The target is Photosystem II extrinsic protein U from Picosynechococcus sp.

Target sequence: ERVNPADKVLESEYGKKIDLNNASVRLFRELRGFYPTLAKRIIENAPYDSVEDVLNIPDLSEKQLARLEENLERFTVTPPADVFIDGDQRLNTGDY

Starting antibody Fv, numbered sequentially along each chain: VH: QITLKESGPTLVKPTQTLTLTCTVSGFSLTEFKVHWIRQPPGKALEWLGVIWKLGFINYNAAFMSRLTITKDNSKNQVVLTMNNMDPVDTATYYCARPADGRFALFYWGQGTLVTVSS VL: DIQMTQSPSSLSASVGDRVTITCKASQDIYNDLAWYQQKPGKAPKLLIYDASNRATGVPDRFSGSGYGTDFTFTISSLQPEDIATYFCQQYYISPSTFGQGTKLEIK

Co-folded model of the target and the binder:
């Protein structure tokens, strides 16, 4: 079984916070109402300079914006890993 | 006893800037978003915008070039500023808040009529 | 922007009648729809939220149904105090938009 590198990076930083720039889409299953649609929008609009920049994703519904605002303390941002620039590993939902 | 109350001028001349204050009581602006809505006489309600708990703002694009919404959490005030008023902007202006955990607007201020005329 | 089209624009009915008002969204809003009552000189009062749930304090003669684009508001037995204008509102996506209203009168 393959471990997604984004999952390793998240677990090594800030405890259990979800890294908006590096986490795989599967980690957003922990947050009610995020997976799969809002999580994909978060990943598609990366990178972010601060956690609050996630609120600037265009064309979100009022419910999606509320879910982001309510969960800001669950997020962190770190510099994007080079491996995510070269592929779609963040959106991989298989193997686990 | 959750309340919202709009205050400000009732008469404004064309081209002037309107400033309205929504003063809230019974809840914290750090916990609830507040909307601005207006209603021209005899016409449908028009949503102007919302300021979220953490200060993020959605504006109605139709008004965005001349509309600013701000708040002061410590004063329990949400402020609407609209530049370059025109007679078509004559309306009753409301601030409103959803119920806890909801999106529909349960709590409304009484509204303030703003007339724009020479 | 999502256009909300309300029908009819006005309605006259007798006490005890069943009254039905419809609202159609120009695109899917799921169940993110509210119904409001507004009496002259007063702020709107929320009656129905999320298409079908009565707000606190609203009599059970008021009901709503629908999902997607087509929504219905019903007063099961019209009372004299129900004279008002009724509006739908979508709050699925900004800008939130309102129907043009239905003026309800008693014969």
């Amino acid at each position: 079984e393959r471990v997604n590198p984004a999952d390793k990076v998240l677990e090594s930083e800030y405890g259990k916070k979800i890294d908006l720039n590096n986490a795989s889409v599967r980690l957003f299953r922990e947050l009610r109402g995020f997976y799969p649609t809002l999580a994909k929008r978060i990943i598609e609009n990366a990178p972010y300079d601060s956690v609050e920049d996630v609120l600037n994703i265009p064309d979100l519904s009022e419910k999606q914006l509320a879910r982001l605002e309510e969960n800001l303390e669950r997020f962190t941002v770190t510099p994007p890993a080079d491996v995510f620039i070269d592929g779609d590993q963040r959106l991989n939902t298989g193997d686990y | 006893q959750i309340t919202l109350k709009e205050s400000g001028p009732t008469l404004v001349k064309p081209t002037q800037t309107l400033t309205l204050t929504c003063t809230v009581s019974g809840f914290s602006l750090t916990e609830f978003k507040v909307h601005w809505i207006r209603q021209p006489p005899g016409k449908a309600l028009e949503w102007l915008g919302v300021i979220w708990k953490l200060g993020f703002i959605n504006y109605n694009a139709a008004f965005m070039s001349r509309l600013t919404i701000t708040k002061d959490n410590s004063k329990n005030q949400v402020v609407l500023t609209m530049n370059n008023m025109d007679p078509v902007d004559t309306a009753t202006y409301y601030c409103a808040r959803p119920a806890d955990g909801r999106f529909a607007l349960f709590y409304w201020g009484q509204g303030t009529l703003v007339t724009v005329s020479s | 922007d999502i256009q909300m089209t309300q029908s009819p624009s006005s309605l006259s009915a007798s006490v005890g009648d069943r009254v039905t008002i419809t609202c159609k969204a120009s695109q899917d809003i799921y169940n993110d729809l509210a119904w409001y009552q507004q009496k002259p000189g007063k702020a709107p009062k929320l009656l129905i939220y999320d298409a079908s749930n009565r707000a606190t304090g609203v009599p059970d003669r008021f009901s709503g149904s629908g999902y997607g684009t087509d929504f219905t508001f019903t007063i099961s037995s019209l009372q004299p105090e129900d004279i008002a204008t009724y509006f739908c509102q979508q709050y699925y996506i900004s800008p939130s938009t309102f129907g043009q209203g239905t003026k309800l009168e008693i014969k």

Every structure and outcome here is a computer prediction, with nothing measured in a lab.

Problem: What happens to binding in the variant with heavy K53->Y and light I93->M?

Solution: It is predicted to go down. CDR-H2 trades a positive charge for an aromatic ring, and CDR-L3 gets a more flexible hydrophobic side chain. Neither this variant nor the start docks reliably, so contacts cannot explain the drop.

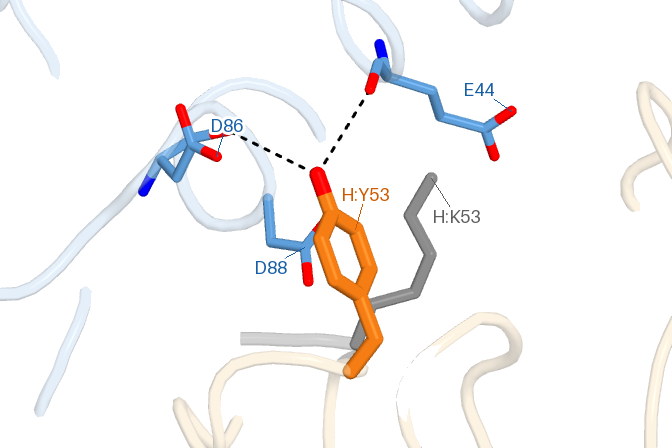
Heavy K53->Y, old binder overlaid on the new pose, with the old side chain gray, the new one orange and target E44, D86 and D88 blue. In every panel, a dashed line is a polar contact in that particular model; the text counts only contacts that most of the models share.

Problem: Suppose light Y91->R is introduced instead. What happens to binding?

Solution: Modelled binding weakens. A charge replaces a ring in CDR-L3, and there is still no dependable pose to interpret.

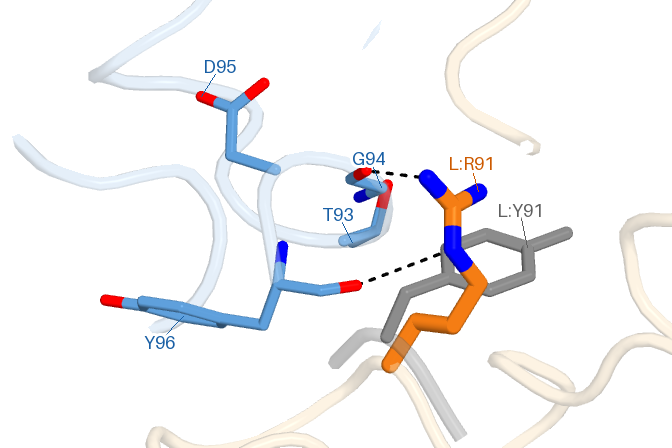
Light Y91->R, binders overlaid, with target T93, G94, D95 and Y96.

Problem: Is it true that heavy F56->V leaves binding unaffected?

Solution: No, predicted binding drops. This CDR-H2 side chain shrinks, but its partners are uncertain both before and after.

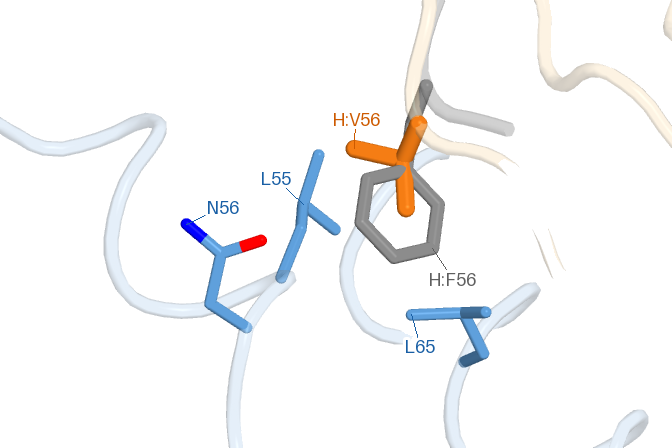
Heavy F56->V with target L55, N56 and L65.

Problem: What happens to binding in the light D32->S variant?

Solution: It is expected to fall. CDR-L1 loses a negative charge, and the antibody's placement remains too doubtful to show why that matters.

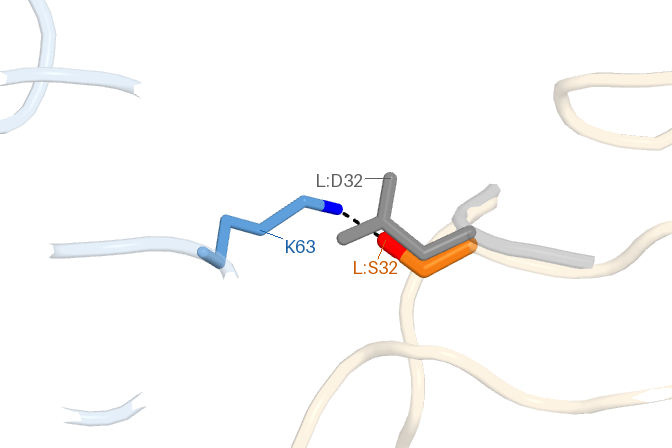
Light D32->S, binders overlaid, with target K63.

Problem: Suppose heavy N58->I and light S94->R arrive together. How does binding respond?

Solution: It weakens in the prediction. A hydrophobic group in CDR-H2 and a charge in CDR-L3 bring no settled pose, and the start remains the running best.

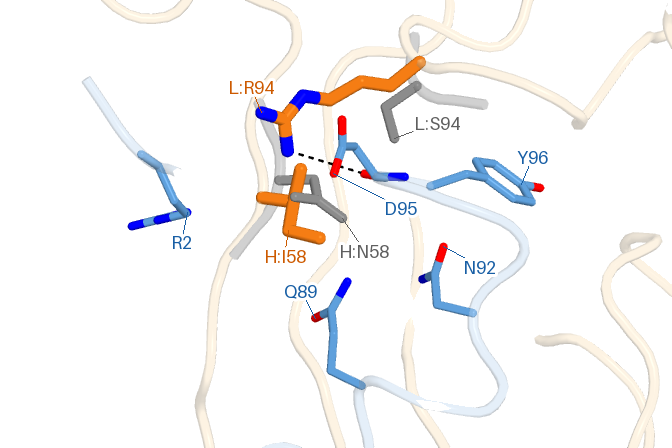
Heavy N58->I and light S94->R, binders overlaid, with target R2, Q89, N92, D95 and Y96.

Problem: Does heavy L54->S leave binding unaffected?

Solution: No, predicted binding rises sharply, and this variant becomes the running best. A well-defined pose appears, with heavy S54 in CDR-H2 resting against E69 on a target helix and hydrogen bonding to it through both backbone and side chain. Serine's hydroxyl can donate a hydrogen bond to a carboxylate, as leucine's side chain cannot, which plausibly helps anchor the loop.

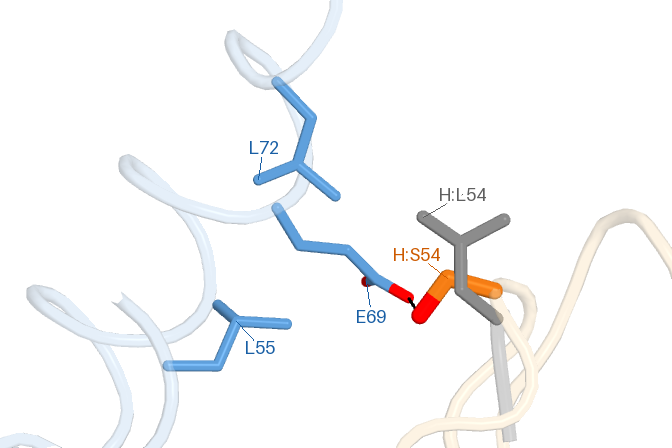
Heavy L54->S with target L55, E69 and L72.

Problem: What happens to binding when heavy K33->Y and heavy F56->M are added?

Solution: It is predicted to fall steeply. In the running best, heavy K33 in CDR-H1 forms a salt bridge with target E62, and heavy F56 lies against target L55. With both the charge and that ring gone, the pose becomes uncertain, and either mutation could be responsible.

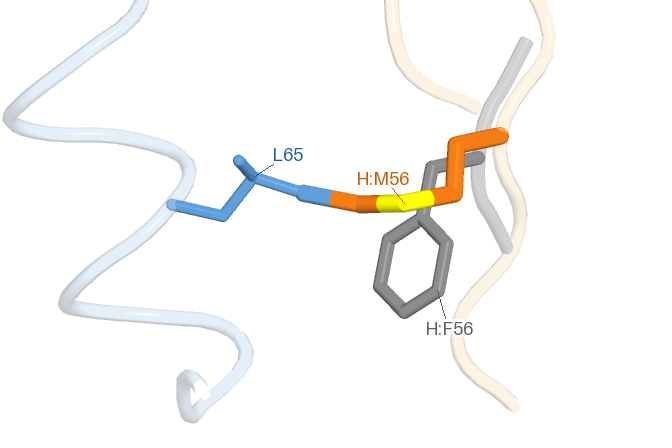
Heavy F56->M, binders overlaid, with target L65.

Problem: Suppose heavy F56->V is made now, with heavy S54 in place. What happens to binding?

Solution: Computed binding weakens greatly, and the antibody no longer docks convincingly. Valine is hydrophobic, but probably too short to replace the ring against target L55.

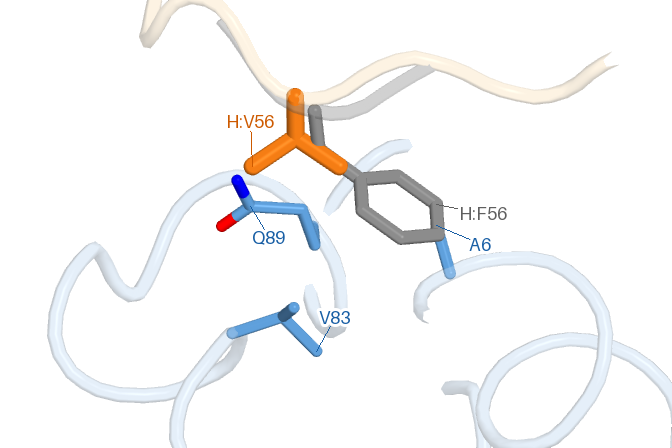
Heavy F56->V, binders overlaid, with target A6, V83 and Q89.

Problem: Is it true that heavy F56->I leaves binding unchanged?

Solution: No, predicted binding drops heavily, and the defined pose is lost again. Isoleucine is larger than valine yet does not rescue it, suggesting that the patch at target L55 prefers a broad, flat ring.

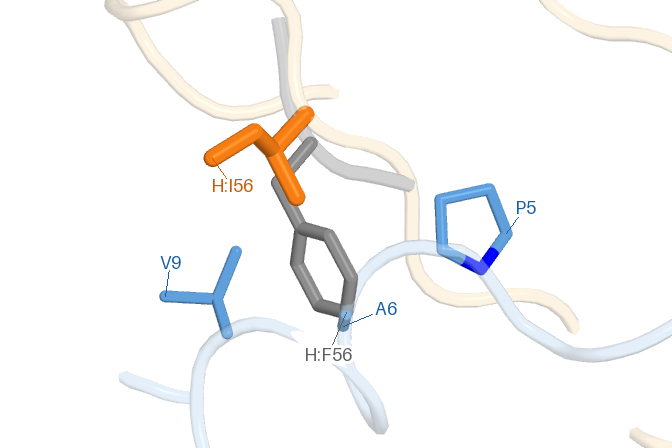
Heavy F56->I, binders overlaid, with target P5, A6 and V9.

Problem: What happens to binding in the variant with heavy N58->Q and light N53->S?

Solution: It is predicted to go up, and both mutations join the running best. Heavy 58 only grazes target E62 and L65 before and after, while light 53 in CDR-L2 has no consistent partner. Elsewhere, heavy K53 gains a salt bridge to target E70, and heavy F56 reaches target L65. CDR-H2 may be seated better, though this variant cannot assign the credit.

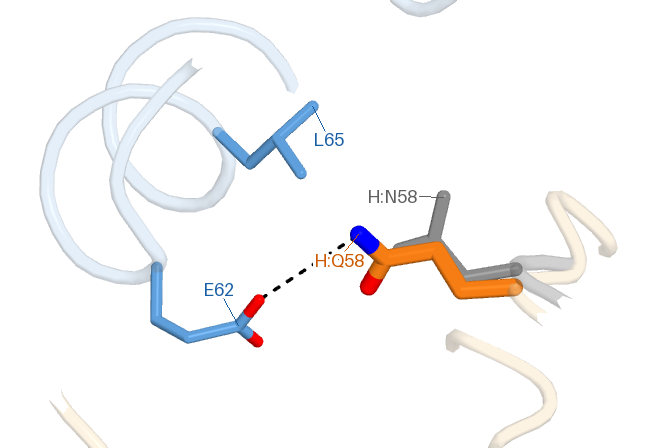
Heavy N58->Q with target E62 and L65.

Problem: Suppose heavy S54->L and heavy Q58->N restore two starting residues. What happens to binding?

Solution: Modelled binding weakens severely. The hydroxyl that bonds to target E69 disappears, the side chain near target E62 and L65 shortens, and no reliable pose survives. Light S53, the only remaining change from the start, appears insufficient to hold one.

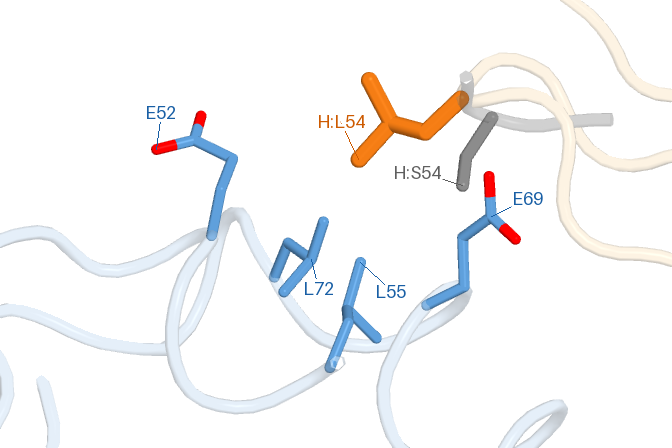
Heavy S54->L with target E52, L55, E69 and L72.

Problem: Do heavy S54->M and heavy Q58->L leave binding unaffected?

Solution: No, predicted binding drops a long way, and the placement turns uncertain. Two polar side chains near target E69 and E62 become hydrophobic, probably a poor match for glutamates, although their effects cannot be separated.

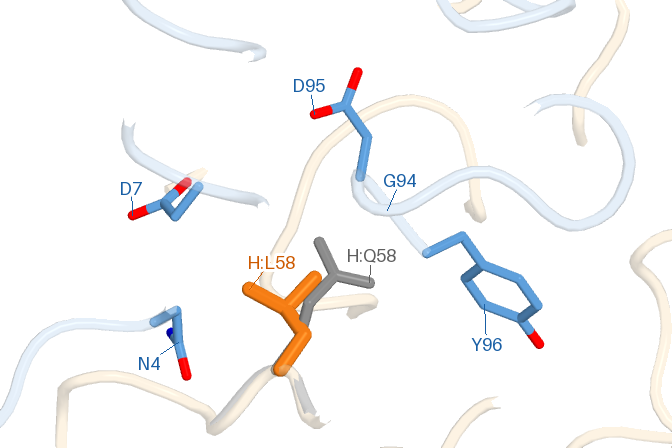
Heavy Q58->L, binders overlaid, with target N4, D7, G94, D95 and Y96.

Problem: What happens to binding with heavy S54->L alone?

Solution: Predicted binding probably goes down. Leucine keeps the packing and backbone hydrogen bond with target E69 but lacks the side-chain bond. Heavy K53 also loses its bridge to target E70, and heavy F56 its contact with target L65. Still, a pose persists, whereas the otherwise identical variant with heavy N58 has no clear one, so heavy Q58 seems to steady the interface.

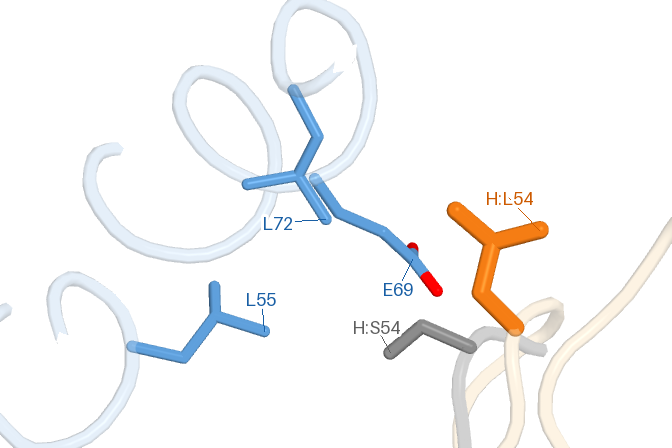
Heavy S54->L with target L55, E69 and L72.

Problem: Suppose light S94->Y is introduced. What happens to binding?

Solution: Little change is predicted, and the running best stands. Tyrosine keeps this CDR-L3 position's hydrogen bond to target E62 and adds packing against target E62 and L65, while heavy W52 also meets target E62. However, heavy K53 loses its backbone hydrogen bond to target E69 and its bridge to target E70, so gains and losses may cancel.

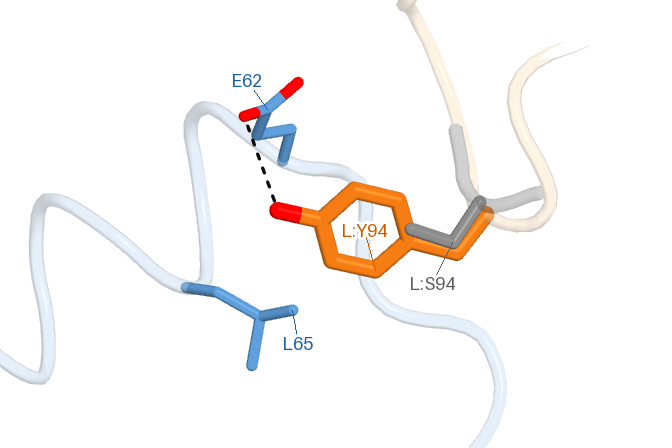
Light S94->Y with target E62 and L65.

Problem: Is it true that heavy W52->R leaves binding unaffected?

Solution: Yes, computed binding is essentially the same, and the mutation is not kept. The CDR-H2 tryptophan covers target L65, A66 and E69; arginine gives up A66 but forms salt bridges with target E62 and E69. Heavy F56 and Q58 gain packing, yet heavy K53 loses its bonds to target E69 and E70, and light S94 its bond to target E62. It looks like an even trade.

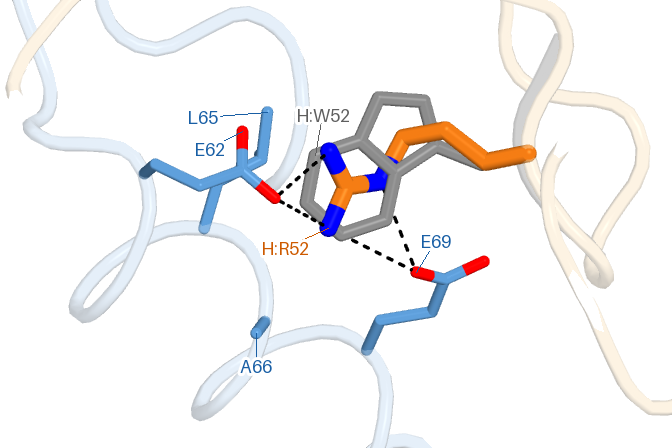
Heavy W52->R with target E62, L65, A66 and E69.

Problem: What happens to binding in the heavy K33->R variant?

Solution: It is expected to go up, and this becomes the running best. Both residues form a salt bridge with target E62, which now also touches heavy W52 and loses its hydrogen bond to light S94. Arginine's longer reach and flat, charged tip may engage the carboxylate more favorably.

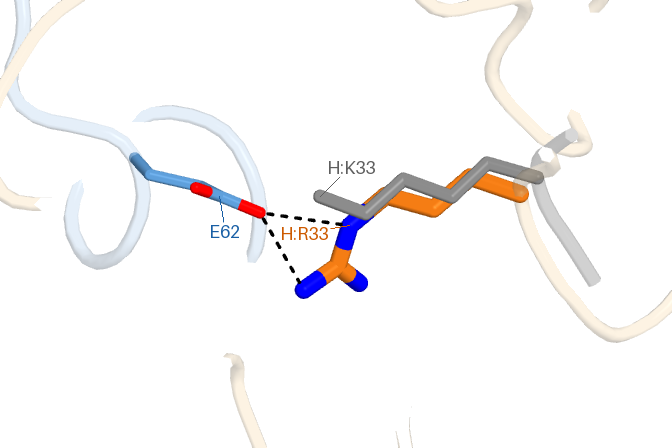
Heavy K33->R with target E62.

Problem: Suppose heavy E31->D is introduced. How does binding respond?

Solution: It hardly moves in the prediction, so heavy E31 stays. Neither acid at this CDR-H1 position makes lasting contact with the target, which may be why length matters little.

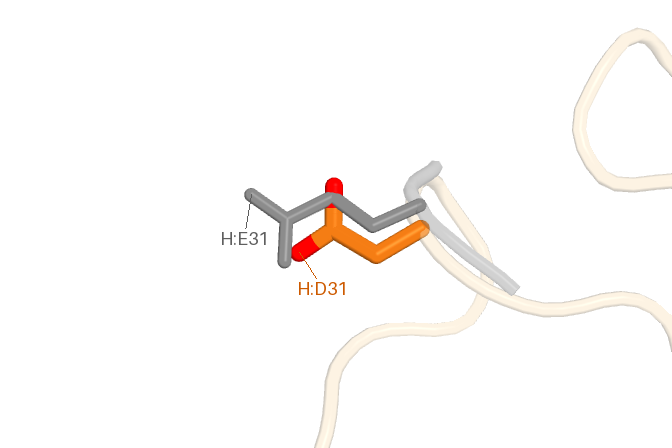
Heavy E31->D, with no target residue near enough to draw.

Problem: Does light S94->A leave binding unchanged?

Solution: No, predicted binding rises slightly, and the mutation is carried forward. Serine has already lost its bond to target E62, and alanine has no regular partner either. Neighboring light I93 gains packing against target S61, so the benefit may come from a small adjustment of CDR-L3.

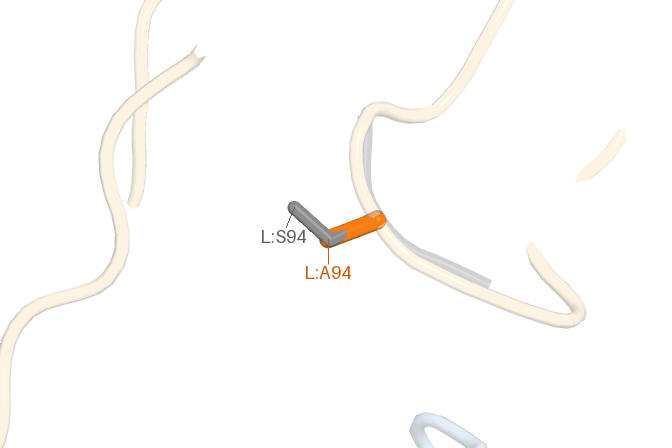
Light S94->A, with no target residue near enough to draw.

Problem: What happens to binding in the variant with heavy S54->L and light N31->D?

Solution: It is predicted to go down, and neither mutation is kept. In CDR-L1, light D31 turns a glancing contact with target K63 into a salt bridge. Heavy L54 keeps its backbone bond and packing with target E69 and reaches target L72, but loses the hydroxyl's hydrogen bond. That loss may outweigh the gains, though light N31->D is never tested alone.

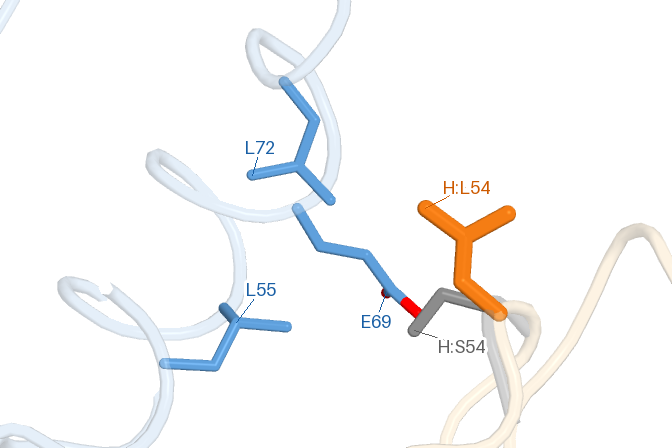
Heavy S54->L with target L55, E69 and L72.

The best design overall carries heavy K33->R, L54->S and N58->Q with light N53->S and S94->A. It has a well-defined modelled interface and is predicted to bind far better than the start.

Final sequence: VH: QITLKESGPTLVKPTQTLTLTCTVSGFSLTEFRVHWIRQPPGKALEWLGVIWKSGFIQYNAAFMSRLTITKDNSKNQVVLTMNNMDPVDTATYYCARPADGRFALFYWGQGTLVTVSS VL: DIQMTQSPSSLSASVGDRVTITCKASQDIYNDLAWYQQKPGKAPKLLIYDASSRATGVPDRFSGSGYGTDFTFTISSLQPEDIATYFCQQYYIAPSTFGQGTKLEIK

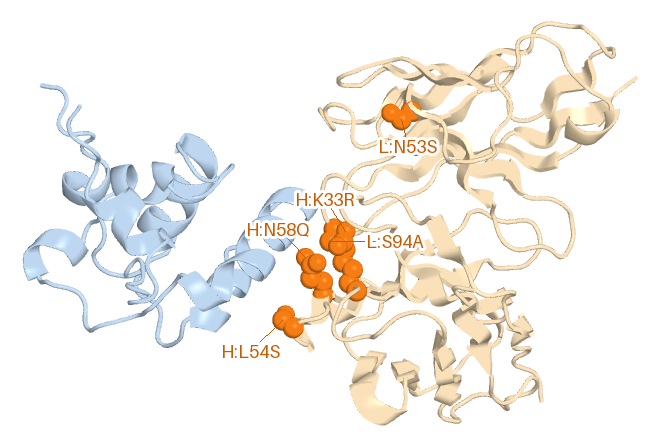
The final complex, target pale blue and binder pale orange, with side chains that differ from the start as orange spheres.

What, then, does this target want? The predictions favor positive charges and hydrogen bond donors facing its helical glutamates: arginine at heavy 33 for target E62, serine at heavy 54 for target E69, and lysine at heavy 53 for target E70. Glutamine at heavy 58 seems to support this arrangement.

Aromatic rings supply much of the modelled packing. Heavy F56 covers target L55, N56 and L65; heavy W52 spans target E62, L65, A66 and E69, though arginine does about as well there; and heavy F103 in CDR-H3 meets target E62, K63 and A66. Light D32 pairs with target K63, while light Y92 and I93 lie along the target loop from D59 to S61. A small alanine suffices at light 94.

The predictions argue against bulky hydrophobic residues at heavy 54, aliphatic replacements for the heavy F56 ring, and counting on a new contact that costs an existing one.